# Recognition of a mixed polar and nonpolar surface by a helical minibinder

A surface on which leucine and isoleucine lie among arginines and glutamates poses a double problem. A partner must cover the hydrocarbon while leaving the neighboring charges either paired or exposed to water. The site considered here, a helix and its flanking loops on the inosine/xanthosine triphosphatase of Acidilobus, was such a surface, and its partner was a minibinder of 80 residues.

Target sequence: MAEGPCLDVALGSQNPVKVDGVREAFEAFYGCATVIPVSVSGLPPQPVGLEQTRRLAILRASRALEAARAHVGVGVESGMFKVDSAWYVTTIACVMKGGKVACGASPAFEVPEDLARESMSSELDRAVEARYGIRDIGSREGIIGLMTKGIVVRKDLVRWASLMALAGLNGLPRAP

Starting binder sequence: SEKDALINESMQKFVKDLVKELLGKPEYLTEKERRILERVKRKIERNPKDLTQRDMNAVIDIAFSVYGEMVLRKEERRFQ

Co-folded model of the target and the binder:
């Protein structure tokens, strides 16, 4: 494991699943990370489209970085997007450091059209909770956890999105 | 076009609140950004149901600029 001081990371959410997934990703890259959760209110409940989802993730990162004494800001958003007639969900994480922004996405998964349509007026988590009588799915295993019977959980998606964002922030090595 | 698509009621409230917040920070706005925010504000005053994805994207992009400038000025003050 790396031996340096822990990196302070401001996260634009207090959702424990996002905190844990982001912490794990930063620990993998830097050895030690302290996630500072920042409450960000007034955001729309269900981003639609990859552009909107990425923009809202960057906004969360920006607000977190402005609010906390940290040099790194992170925002995480789950959004829906359409490919032909099929609806997909992905998680986008965006990392801001030193005036640079890099974003990454989790593996995407398909959701039924009727669930996606129902989610347009509220959000996917709320639609699933109402349909299945489940509480706080978004702060636990997530819809993916329900769909995979625990094989993949929401924290996994947050971690992968964050790792992909850090890959982009790190970039390619200099050419020889 | 997808950018001309209308946004839902919760997105309308989000844009309204964000425009108000950004106009409350005029020292971080360019004149062009201020004019865009005022145009969106007038559109909201007439009928928020007319707000589009294009309107929302424009306001969010201005927010990126404003928060970025706030962070930069905070860093500059650390050298004084």
């Amino acid at each position: 494991m790396a031996e340096g001081p822990c990196l302070d990371v401001a996260l634009g959410s207090q959702n424990p699943v996002k905190v844990d997934g982001v912490r794990e990703a930063f620990e993998a890259f830097y050895g030690c990370a302290t996630v500072i959760p920042v409450s960000v209110s007034g955001l729309p409940p269900q981003p639609v489209g990859l552009e909107q989802t990425r923009r809202l993730a960057i906004l969360r990162a920006s607000r977190a970085l402005e609010a906390a004494r940290a040099h790194v800001g992170v925002g995480v958003e789950s959004g829906m997007f359409k490919v032909d007639s099929a609806w997909y969900v992905t998680t986008i994480a965006c990392v801001m450091k030193g005036g640079k922004v890099a974003c990454g996405a989790s593996p995407a998964f398909e959701v039924p059209e009727d669930l996606a349509r129902e989610s347009m007026s509220s959000e996917l988590d709320r639609a699933v909770e109402a349909r299945y009588g489940i509480r706080d799915i978004g702060s636990r295993e997530g819809i993916i956890g329900l769909m995979t019977k625990g094989i993949v959980v929401r924290k996994d998606l947050v971690r992968w999105a964050s790792l992909m964002a850090l890959a982009g922030l790190n970039g390619l090595p200099r050419a020889p | 076009s997808e950018k001309d698509a209308l946004i839902n009621e919760s997105m309308q409230k989000f844009v309204k609140d964000l425009v108000k917040e950004l106009l409350g920070k005029p020292e971080y706005l360019t004149e062009k950004e201020r004019r865009i925010l005022e145009r969106v504000k007038r559109k909201i005053e007439r009928n928020p149901k007319d707000l589009t994805q294009r309107d929302m994207n424009a306001v969010i992009d201005i927010a990126f600029s404003v928060y970025g400038e706030m962070v930069l000025r905070k860093e500059e003050r650390r050298f004084q």

The structures and the effects on binding were all computed, so they are presumably reasonable estimates, but none was measured.

In the starting model, binder helix 1 lay against the target loop bearing L43 and P44 and reached the adjoining target helix. Binder helix 3 followed that helix from Q52 to E66. Each trial altered the template, meaning the best design up to that point, and was judged against it.

## 1. N57F

The N57F variant's predicted affinity for the target increased greatly. In binder helix 3, the asparagine had touched only target R55, whereas the phenylalanine also lay against target E51 and Q52. Although these residues end in polar groups, their methylene stems offer a nonpolar surface, which a broad ring probably covered better than a small amide. The variant became the template.

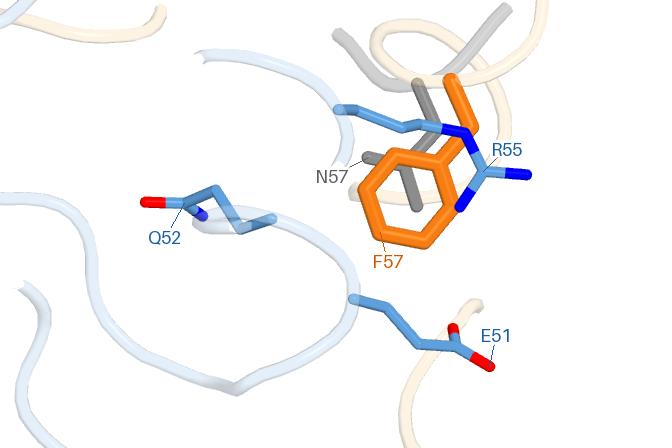
N57F with target E51, Q52 and R55, showing the old side chain in gray, the new one in orange and the target residues in blue. Each close-up shows one of several predicted models, with close polar atoms joined by dashes; the description keeps to bonds found in a majority of the models.

## 2. Y67R

For binding to the target, Y67R was predicted to be strongly detrimental. The tyrosine, in binder helix 3, had rested among target L59, S62, R63 and E66 and formed a hydrogen bond with R63. Arginine retained only the contact with E66, and nearby binder M70 and V71 lost their hold on the target as well. A flexible cation was apparently a poor replacement for a ring that supported this end of the interface. The template kept Y67.

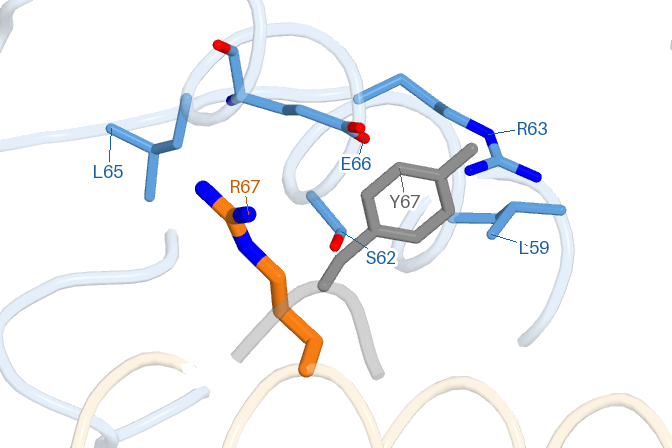
Y67R with target L59, S62, R63, L65 and E66.

## 3. F14L

Were F14L adopted, the target would be expected to be held much more weakly. From binder helix 1, F14 had bridged L43 and P44 of the target loop and L56 and L59 of the target helix. Leucine no longer reached L56.

Elsewhere, binder F64 exchanged target R55 and L59 for M96 and V101, binder Q53 lost its hydrogen bond to target Q52, and binder S10 settled against target P44. The smaller side chain seemed to have shifted the fit of both helices, suggesting that hydrophobicity alone was insufficient. F14 was retained.

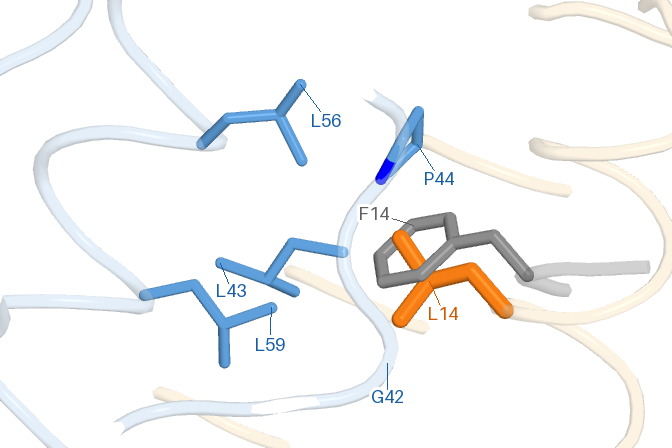
F14L with target G42, L43, P44, L56 and L59.

## 4. V71I

When V71I was modeled, the complex with the target was stabilized. Both side chains, late in binder helix 3, met target L65 and E66. Isoleucine preserves the branching of valine and adds a carbon, so it may have filled the space against the same partners more completely. I71 joined F57 in the template.

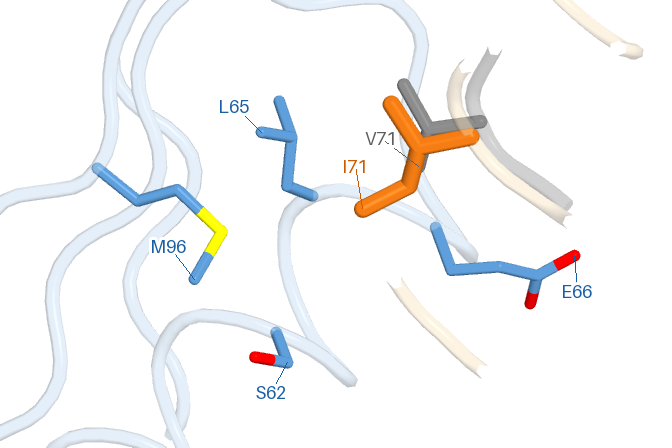
V71I with target S62, L65, E66 and M96.

## 5. I60Q

The I60Q variant's computed affinity for the target decreased. The isoleucine in binder helix 3 had leaned on target R55; glutamine kept that contact and added a hydrogen bond to target Q52. Further hydrogen bonds linked the backbone of binder F57 to target R55, and binder K74 to the backbone of target A68.

However, binder M11 parted from target Q52, and binder Y67 lost its hydrogen bond to target R63. Polar groups must give up water to pair with one another, and the new bonds probably did not repay that cost and these losses. The template kept I60.

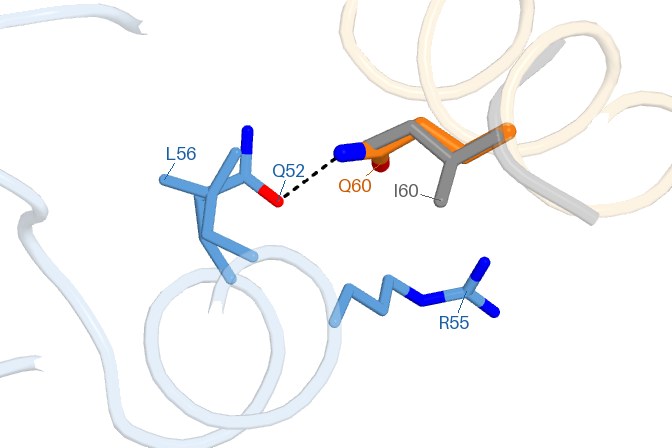
I60Q with target Q52, R55 and L56.

## 6. F14W and Y67F

For binding to the target, F14W together with Y67F was predicted to be severely detrimental. The model gave no reliable placement for the variant, so its contacts could not be read. Tryptophan may have crowded the space bounded by target L43, P44, L56 and L59, while phenylalanine at binder position 67 lacked the hydroxyl available for bonding to target R63. Neither substitution was tested alone, so their shares of the loss remained unknown. Neither was kept.

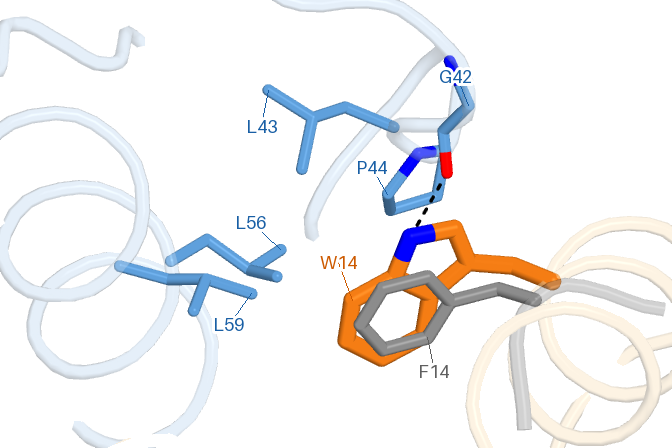
F14W with target G42, L43, P44, L56 and L59.

## 7. F64Y

With F64Y adopted, the modeled hold on the target would be far weaker. In the middle of binder helix 3, F64 had covered target R55, I58 and L59. Tyrosine kept R55 and I58 and formed a hydrogen bond to the R55 backbone, but lost L59. Binder K74 also gained a salt bridge to target E66. Accommodating the hydroxyl plausibly drew the ring off a nonpolar patch worth more than the new polar interactions. F64 stayed.

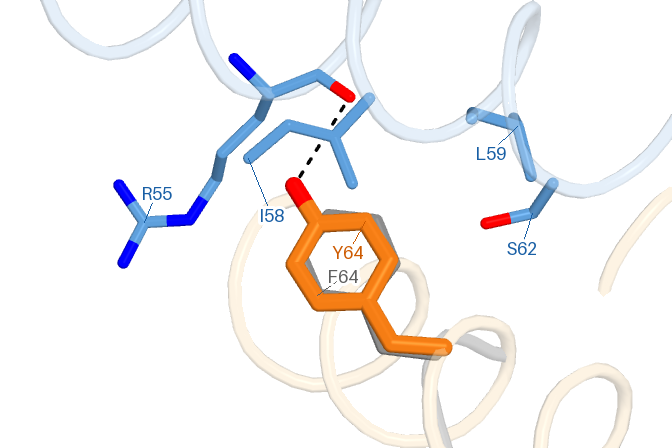
F64Y with target R55, I58, L59 and S62.

## 8. I60W

When I60W was modeled, the complex was greatly destabilized. Isoleucine had fitted against target R55, but no dependable arrangement emerged with tryptophan. The indole may have been too large for the space between the helices. Together with the glutamine result, this suggested that binder position 60 suited a nonpolar side chain of moderate size, and the template was left unchanged.

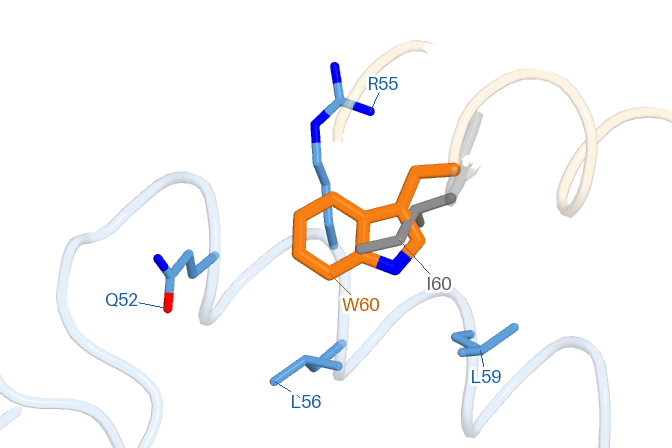
I60W with target Q52, R55, L56 and L59.

## 9. M56H

The M56H variant's predicted affinity fell sharply. Methionine, early in binder helix 3, had lain against target Q52, whereas the histidine variant could not be placed with confidence. A flexible thioether might conform to that surface better than a rigid polar ring, although the modest original contact did not explain so large a loss. M56 was retained.

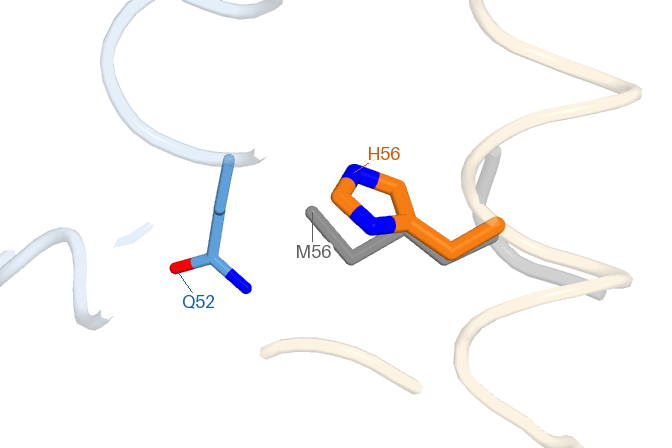
M56H with target Q52.

## 10. S10D

For binding to the target, S10D was computed to be essentially neutral. The serine in binder helix 1 had only grazed target P44 and P45, and aspartate made firmer contact with P45. Proline offers a carboxylate neither a countercharge nor an amide hydrogen, which may be why the closer approach brought no clear benefit. The template kept S10.

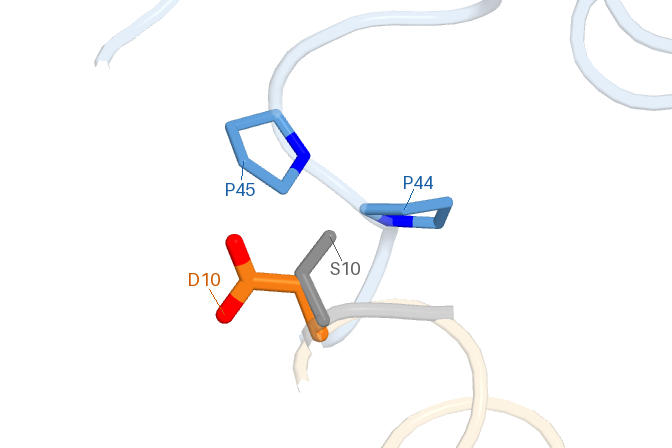
S10D with target P44 and P45.

## 11. M70S

Were M70S adopted, the target would be held more weakly, according to the prediction. The methionine in binder helix 3 had rested on target E66. Serine still touched E66 and added a hydrogen bond to it, but offered much less nonpolar surface. A bond made in competition with water was probably worth less than the cover given by the longer side chain. M70 stayed.

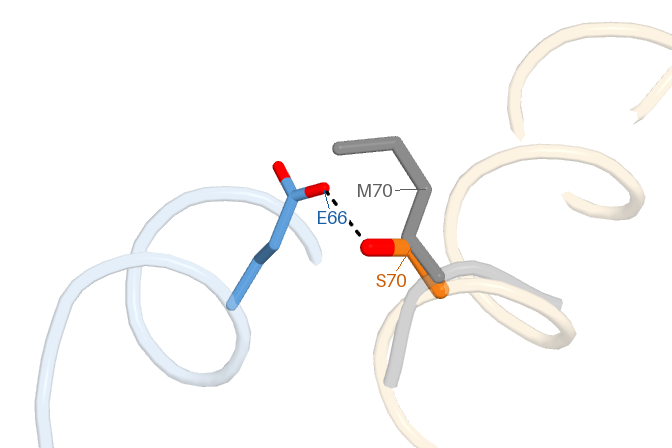
M70S with target E66.

## 12. D61Q

When D61Q was modeled, the complex was strongly destabilized. The aspartate in binder helix 3 had formed a salt bridge with target R55, the same arginine contacted by binder F57, I60 and F64. Glutamine removed the negative charge, and the variant's position on the target became uncertain. A likely reading was that an arginine surrounded by nonpolar groups needed a countercharge. D61 was kept.

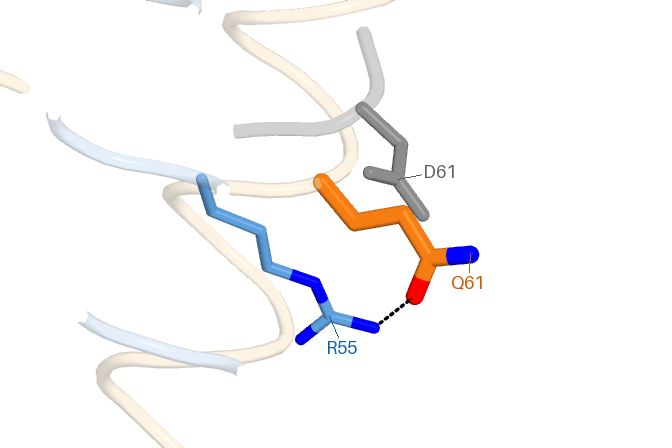
D61Q with target R55.

## 13. R78K

The R78K variant's predicted affinity was roughly maintained. Near the end of binder helix 3, R78 had stood close to the like charge of target R69. Lysine made no persistent target contact, and the hydrogen bond from binder Y67 to target R63 also disappeared. Relief of repulsion may have offset that loss, or both effects may have been small. The substitution was not carried forward.

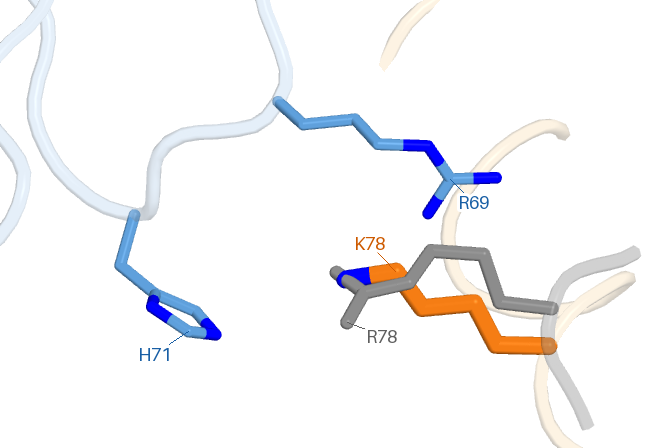
R78K with target R69 and H71.

## 14. S10D and F57N

For binding to the target, S10D combined with F57N was predicted to be highly detrimental. Binder D10 again met target P45, while the restored N57 kept target R55 but gave up E51 and Q52. Since S10D alone had been neutral on this template, the loss most likely came from removing the ring, in agreement with the first trial. The template was unchanged.

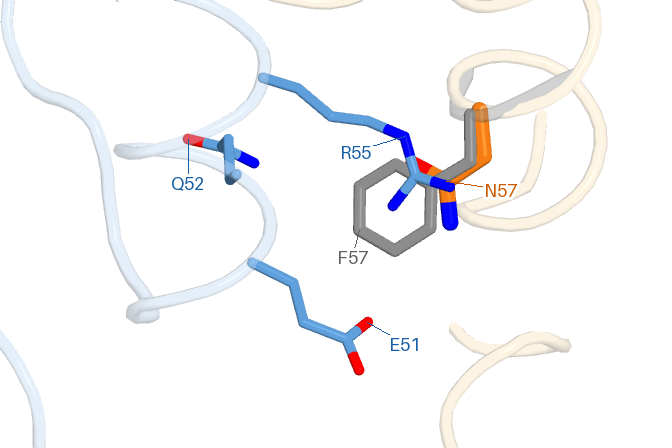
F57N with target E51, Q52 and R55.

## 15. R78H

With R78H adopted, the target would be expected to be held about as tightly. The largely uncharged histidine only brushed target R69, ending the close approach of like charges. As with lysine, no advantage followed, which suggested that repulsion at this edge of the site cost little. R78 remained.

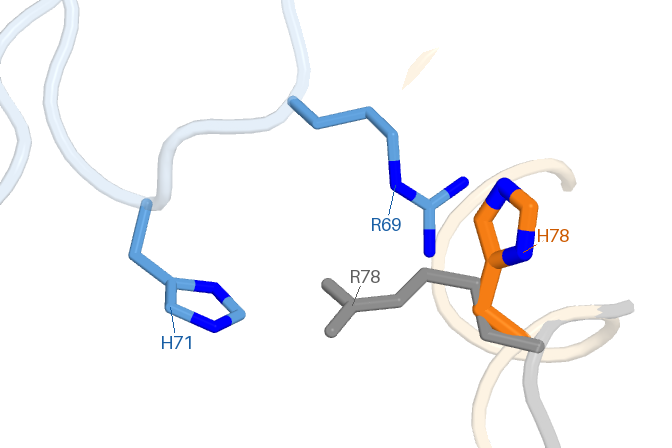
R78H with target R69 and H71.

## 16. S10Y

When S10Y was modeled, the stability of the complex was essentially unaffected. Where serine had skimmed target P44 and P45, tyrosine lay against P45 and reached the backbone of target S121 with a hydrogen bond. These additions apparently contributed little, perhaps because they lay at the rim, where water competes freely. S10 was again retained.

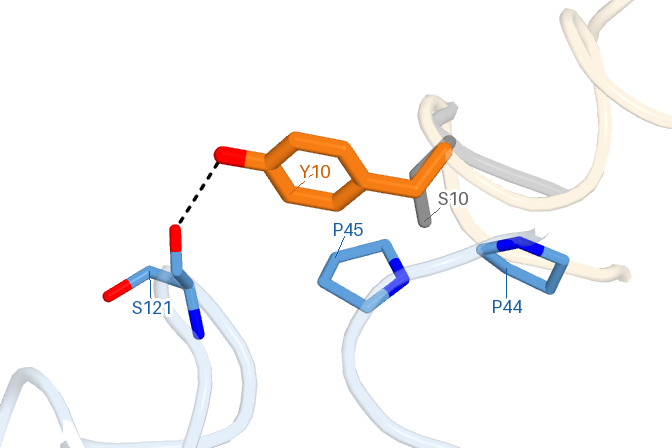
S10Y with target P44, P45 and S121.

## 17. M11D and L72K

With M11D and L72K together, the variant's predicted affinity for the target increased. In binder helix 1, M11 had touched target P44 and Q52, and aspartate kept only P44. Position 72, in binder helix 3, had no lasting target contact as either leucine or lysine. Elsewhere, a salt bridge appeared between binder K3 and target E51.

That ion pair may have helped, as may replacing a leucine outside the interface with a readily hydrated lysine. The local contacts did not explain the gain, and neither substitution could be credited alone. Both were carried forward.

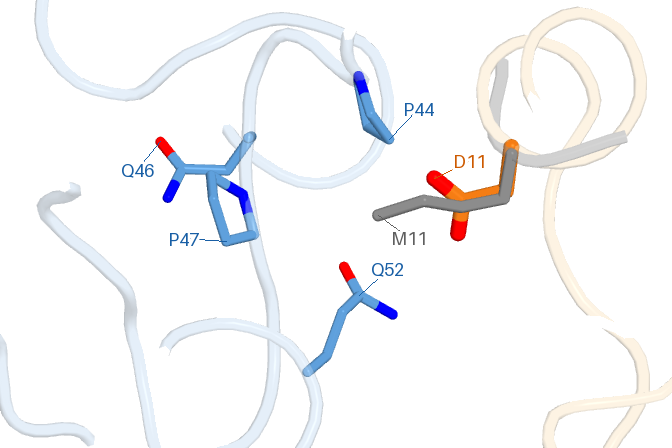
M11D with target P44, Q46, P47 and Q52.

## The resulting design and the demands of the site

The best design overall came from trial 17. It carried M11D, N57F, V71I and L72K, and was predicted to bind far better than the starting design, with a confidently modeled interface.

Final binder sequence: SEKDALINESDQKFVKDLVKELLGKPEYLTEKERRILERVKRKIERNPKDLTQRDMFAVIDIAFSVYGEMIKRKEERRFQ

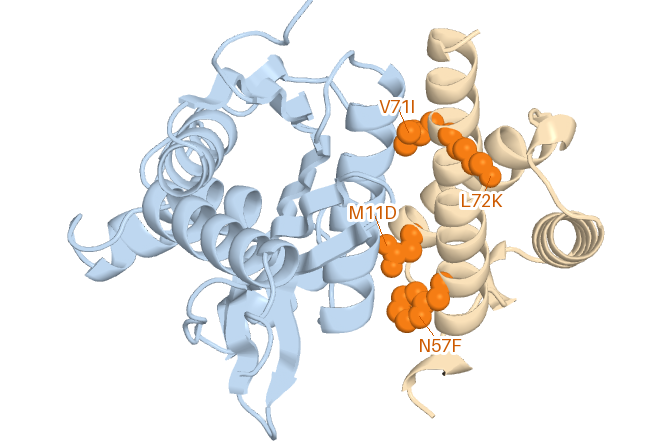
The whole final complex, with the target in pale blue, the binder in pale orange and the side chains that differ from the start as orange spheres.

The predictions favored a binder that surrounded target R55 with nonpolar groups and answered its charge: phenylalanines at binder positions 57 and 64, a medium-sized aliphatic residue at 60 and a carboxylate at 61. They also favored binder F14 between the target's loop and helix, and binder Y67 among target L59, S62, R63 and E66. On the flanks, methionines at binder positions 56 and 70 fared better than the polar replacements tried, and isoleucine surpassed valine at 71. Binder positions 10 and 78 tolerated change without benefit, while D11 and K72 were supported only as a pair.

The changes to avoid, on these predictions, were shrinking or removing the aromatic side chains, adding a hydroxyl at binder position 64, placing a bulky ring at 60 and neutralizing 61. At positions 60, 64 and 70, a well-fitted nonpolar side chain was consistently favored over a more polar one that made a new hydrogen bond.